Q: The target is calcineurin subunit B from Yarrowia lipolytica: MADERSKLEQAGEGTNFSSDEIDRLRKRFMKLDTDASGILETNEFLSLPGVAANPLASRLMDVFDENHSGDVDFQEFINGLSTFSTKGNKKEKLRFAFKVYDIDRDGYISNGELFIVLKMMVGNNLKDAQLQQIVDKTIMEADKDGDGKISFEEFEAQVGGTNVYQSMTLDLF

The starting design is a 94-residue minibinder: GIQEVIDLLEEAKQAHADGDQARFNRTMNRLLTALKEMPDEEYLRFFYEEGLVERVRDLMSESSGPNVLNAVLFLFNAMYLYYMRRDRVRRANQ

Predicted starting complex, target first:
């Protein structure tokens, strides 16, 4: 009993969650981890409420999967939820939104990465040529340094004028 | 309600076309508020019967720059709200 609470406290270090909240998230994680492997595989993560049919589901999984293992362990799960919860501050949520776009994690959104994310969202509603024009315009408008990419600072300047990114939340309690 | 959200989506398109960034930003914030305040079953009906996703995709197709970046994030929020509300309604009916 005391050892269990100590393990919960240790798992919660660096997150915005209390030990009680960590315990509830652990129970939720165990329900999703149907083969008891200690990790959420792609199909298990994609079964989360609000993620399943979301066009950005694979990007969300990749953002949670900090070490690029292809799976999400419990620590990655609670770290991502700490940011992606009502408890995350504005800068954390903005950084999270940026990571949705920054596929190769080099700190910039490239033309190709922006095309990929936008294609996921629009599907077949636009021809690829039309989508590429939107991407090119977006990069051109945001790119102050002329390097053909969007930095986090440029992204913040572009996106921070609305409250939309602040509402990006997964509430599993 | 539903007509308010439809009108705001059209206003966002017009604000983008006019180059009016402040109006676009205010309109997006009003859109979020309107969706969050909508009762669950009305939201589900709007989502399913009135094509909320398709309407946001229209906004994306008419946008660029900061406005398409925000529209992507808005669509993510709208999809998340749908599935959470659907789950909540299903549990209440059991």

How does it sit?

A: Binder helix 5 lays V68, L69, V72, L73 and F76 across a largely hydrophobic target surface that includes Y101, L118, M121 and V159. Helix 2 meets target G161 to S167, and helix 4 lies by target V122. All structures and outcomes here come from a model's assessment of each variant's interface, not from measurement. Each trial modifies the best design so far, the reference, and is compared with it.

Q: Binder N29 hydrogen-bonds to target N163, loop residues S64 and G65 meet target K137 and T138, and F74 grazes target V164. Does N29T+S64E+G65K+F74M sacrifice binding strength?

A: Yes, predicted strength drops, so the reference stays. The binder shifts, T29 loses the bond, and K65's backbone bonds to target E141. No single swap can be blamed.

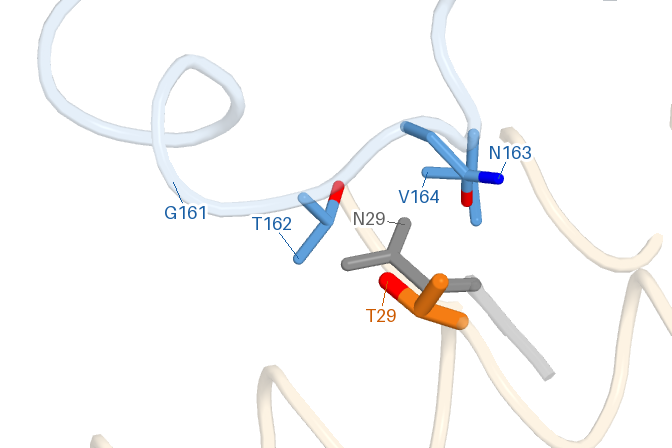
N29T beside target G161 to V164, with the old side chain gray, the new one orange and target residues blue. In every panel, a dashed line is a polar contact in that particular model; the text goes by what most predictions agree on, which may be fewer bonds.

Q: On helix 5, N77 bonds to the backbone of target V164 and M168. If we make N77F, do we lose affinity?

A: No, predicted affinity rises slightly, making this the reference. F77 gives up those bonds and rests against target S167. The binder resettles, bringing its V53 against target N125, which may help compensate.

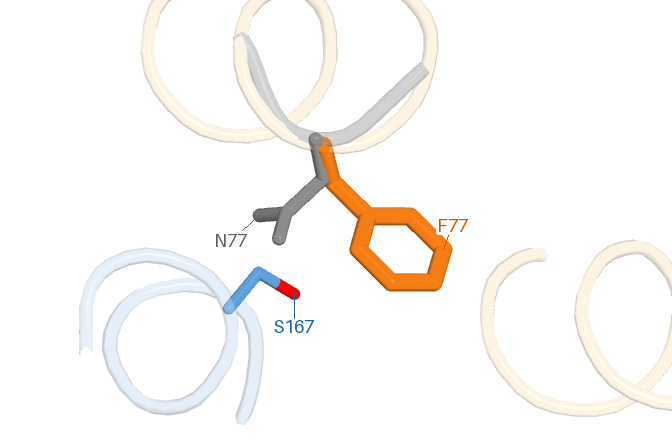
N77F near target S167, with the old binder overlaid on the new pose.

Q: L32 on helix 2 touches target N163 and V164, the S61 and S63 backbones bond to target K137, and F77 meets target S167. Is L32K+S61D+S63A+F77N deleterious to binding?

A: No, it is predicted to be advantageous and becomes the reference. K32 bonds to the backbone of target N163 and Q166, N77 regains its bond to target V164, and the K137 bonds persist. Lysine plausibly suits this loop's exposed carbonyls, though its effect is not isolated.

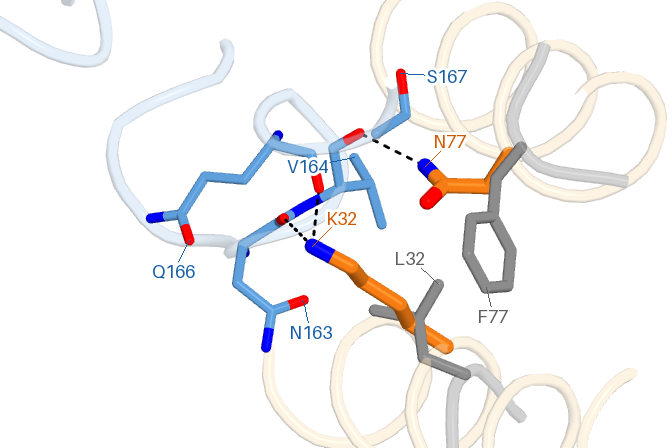
L32K and F77N with target N163, V164, Q166 and S167.

Q: N29 bonds to target N163, S64 brushes target E141, and helix 5's V72 and L75 touch target L118 and V122. Does N29E+S64K+V72N+L75F sacrifice strength?

A: Yes, modelled strength falls sharply, and the swaps are dropped. In a shifted pose, N72 bonds to target T138, F75 meets target L126, and K64 has no stable partner. Losing hydrophobic contact at position 72 may contribute.

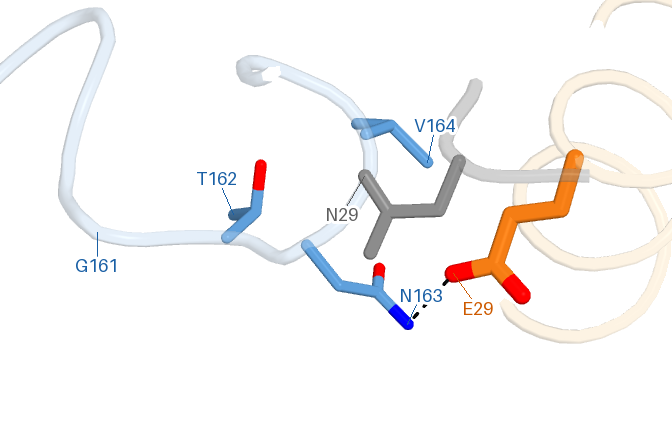
N29E beside target G161 to V164.

Q: M84, late in helix 5, lies against target A53 and N54. With M84Q, do we lose affinity?

A: No, predicted affinity is kept, and the reference stays. Q84 makes no lasting contact, suggesting that this edge contributes little.

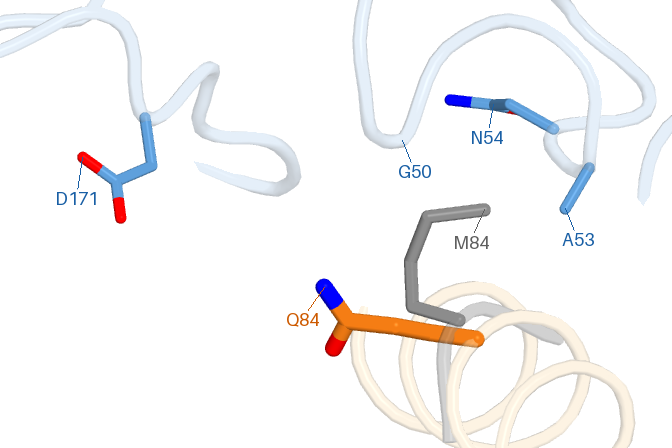
M84Q with target G50, A53, N54 and D171.

Q: N29 touches target T162 and bonds to N163's backbone. Is N29D deleterious?

A: No, it is computed to be neutral, leaving the reference unchanged. The similarly shaped aspartate keeps that bond, which may be enough.

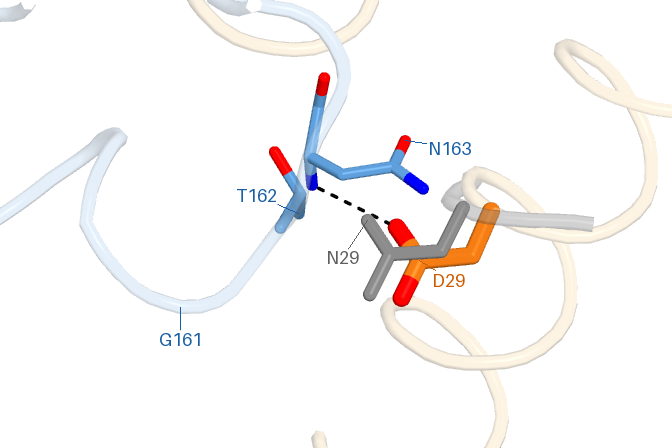
N29D with target G161, T162 and N163.

Q: Along helix 5, P66 touches target Q158, M79 covers target M121 and V122, Y80 bonds to target T169 and D171, and M84 meets target A53. Does P66Y+M79E+Y80T+M84T sacrifice strength?

A: Yes, the predicted loss is large, and the binder cannot be placed reliably. The reference stays. A charge against hydrophobic residues and removal of the tyrosine ring are both plausible causes.

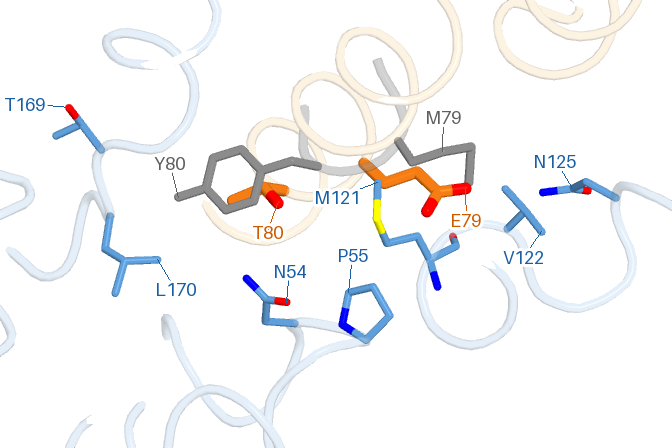
Y80T and M79E with target residues including N54, M121, V122 and T169.

Q: F76, midway along helix 5, contacts target L56, Y101, V117, L118 and M121. If we make F76V, do we lose affinity?

A: No, we gain predicted affinity, and this becomes the reference. V76 touches only target M121, while binder R57 and L69 pick up target L126 and Q158. The reduced contact at 76 does not explain the gain; perhaps a smaller side chain lets the helix seat better.

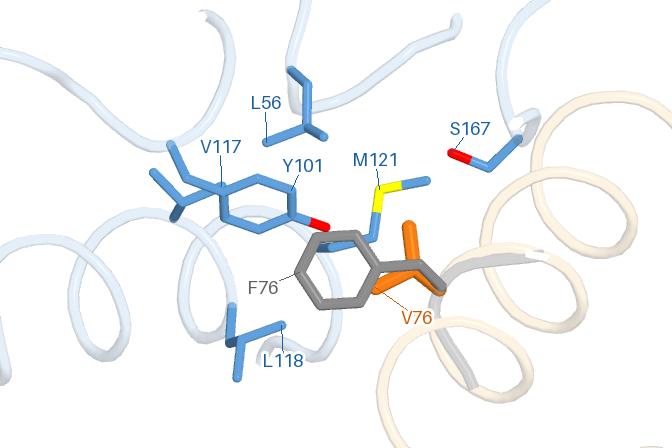
F76V with target L56, Y101, V117, L118, M121 and S167.

Q: G65's backbone bonds to target E141, and V76 touches target M121. Is G65D+V76D deleterious?

A: Yes, severely so in the prediction, which finds no trustworthy pose. Neither swap is kept. D76 would probably bury a charge, while D65 might strain the loop or repel target E141.

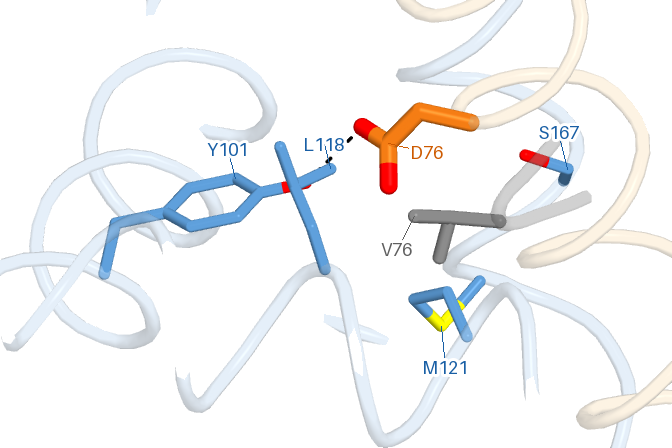
V76D with target Y101, L118, M121 and S167.

Q: R57 on helix 4 touches target L126, and F74 on helix 5 touches target V164. Does R57V+F74L sacrifice strength?

A: No, predicted strength is preserved, and the reference stands. V57 still reaches target L126, while L74 only skims target V164. Neither large side chain seems essential.

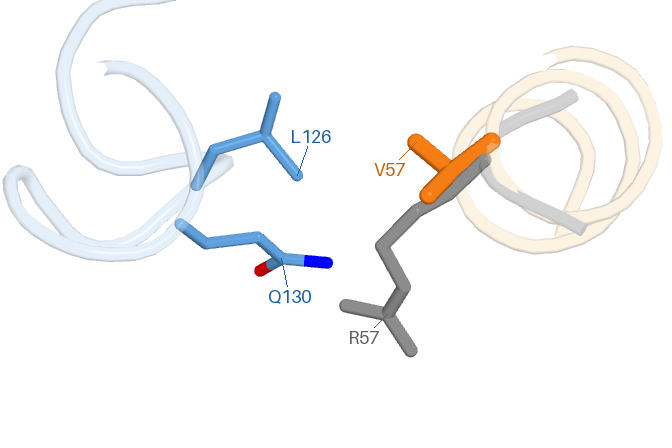
R57V with target L126 and Q130.

Q: K32 bonds to target N163 and Q166, P66 meets target Q158, L73 nestles among target Y101, F155, V159, V164 and Y165, and M79 covers target M121 and V122. With K32P+P66E+L73F+M79S, do we lose affinity?

A: Yes, expected affinity falls steeply, so the reference stays. P32 loses lysine's bonds, S79 loses target V122, and F73 adds target M168. Proline may disrupt helix 2 and phenylalanine may crowd the pocket, but their effects cannot be separated.

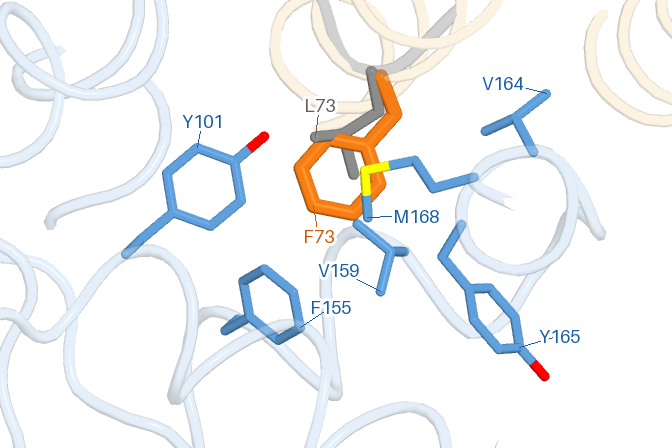
L73F with target Y101, F155, V159, V164, Y165 and M168.

Q: N25 on helix 2 touches target G161 and T162, and N70 on helix 5 bonds to target Q158 and T162. Is N25H+N70Q deleterious?

A: No, it is modelled as neutral and is not carried forward. H25 keeps the same neighbours, and Q70 keeps the Q158 bond but loses the one to T162. This polar rim appears tolerant.

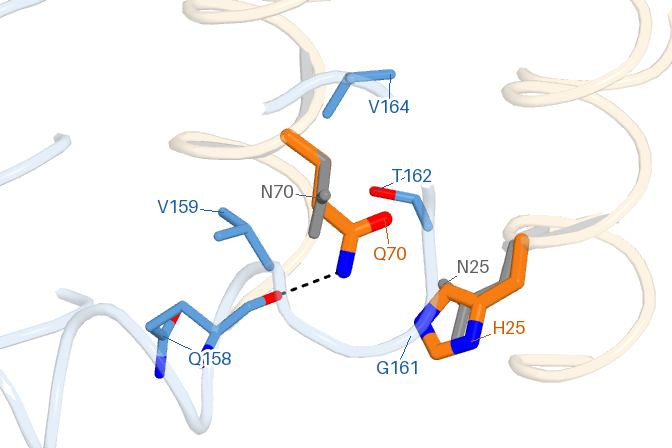
N70Q and N25H with target Q158, V159, G161, T162 and V164.

Q: P66 meets target Q158, and L73 fills the pocket by target Y101, F155 and V159. Does P66T+L73N sacrifice strength?

A: Yes, much predicted strength is lost, and the reference stays. T66 retains its contact. N73 bonds to target Y165 but leaves Y101, F155 and V159, probably a poor exchange in a hydrophobic pocket.

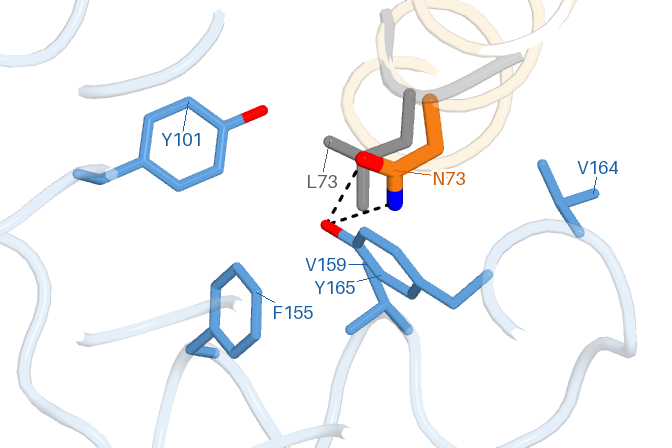
L73N with target Y101, F155, V159, V164 and Y165.

Q: M60 on helix 4 touches target I134 and bonds through its backbone to target K137, while F74 meets target V164. Is M60I+F74L deleterious?

A: No, it is predicted to be slightly advantageous and becomes the reference. I60 keeps methionine's partners, and L74 hardly reaches target V164. The contacts do not explain the gain.

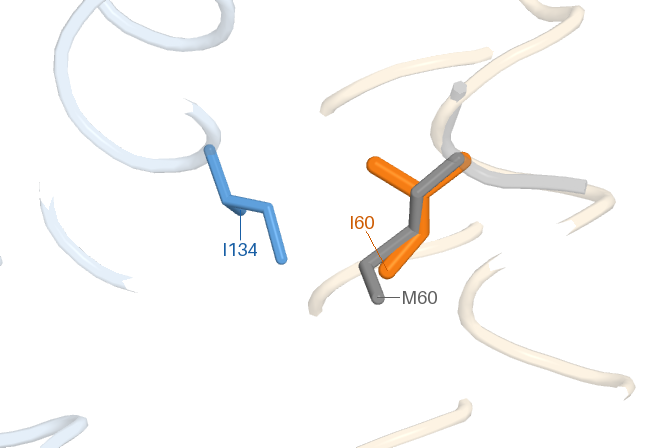
M60I beside target I134.

Q: D61 on helix 4 and A63 in the following loop bond to target K137. With D61N+A63S, do we lose affinity?

A: No, computed affinity is kept, as is the reference. The bonds persist, likely because they use the binder's backbone, and D61's charge seems unnecessary.

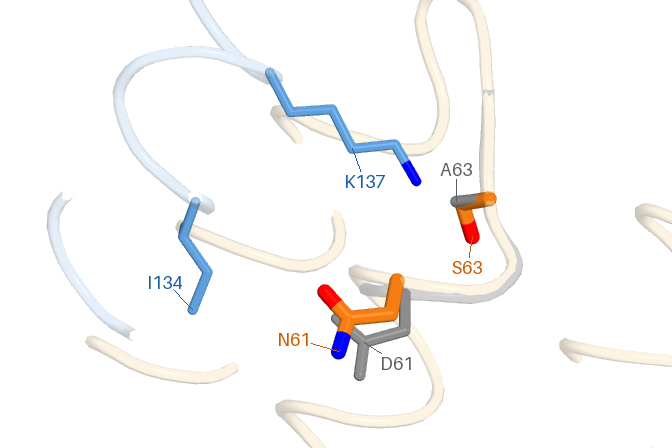
D61N and A63S with target I134 and K137.

Q: K32 bonds to target N163 and Q166, R57 grazes target L126, L69 on helix 5 sits among target T138, F155, Q158 and V159, and M84 touches target A53 and N54. Is K32Q+R57V+L69M+M84Q deleterious?

A: Probably, by the prediction, so the reference stays. M69 additionally reaches target I150, but Q32 loses the Q166 bond and binder N77 loses its bond to target V164. A looser hold on that loop may be responsible.

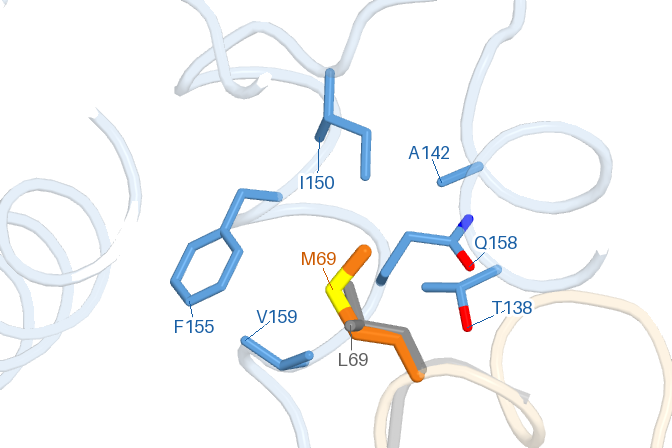
L69M with target T138, A142, I150, F155, Q158 and V159.

Q: Which design is best overall?

A: The one carrying L32K+M60I+S61D+S63A+F74L+F76V, predicted to bind far better than the start, with a confidently modelled interface: GIQEVIDLLEEAKQAHADGDQARFNRTMNRLKTALKEMPDEEYLRFFYEEGLVERVRDLIDEASGPNVLNAVLLLVNAMYLYYMRRDRVRRANQ

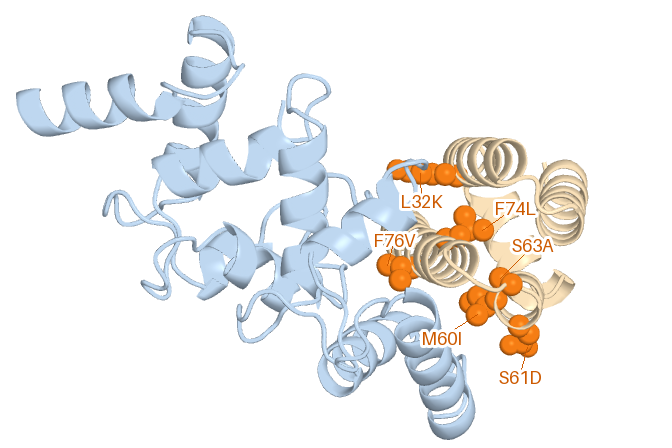
The final complex, with the target pale blue, the binder pale orange and side chains that differ from the start as orange spheres.

Q: What does this target want from a binder?

A: The predictions favor a hydrophobic face on helix 5: leucines at 69 and 73 near target V159, and V72, L75, V76 and M79 along target L118, M121 and V122. Valine over phenylalanine at 76 is the clearest single gain. Around that face, the favored design has K32 bonding to the target's loop backbone, Y80 bonding to target T169, and backbone bonds from positions 60 to 65 to target K137 and E141. Binder positions 25, 57, 61, 63, 70 and 84 tolerate some change, and 29 accepts aspartate.

The predictions disfavor polar or charged residues at 72, 73, 76 and 79, proline at 32, and a small residue at 80, though each of these warnings rests on swaps made in combination.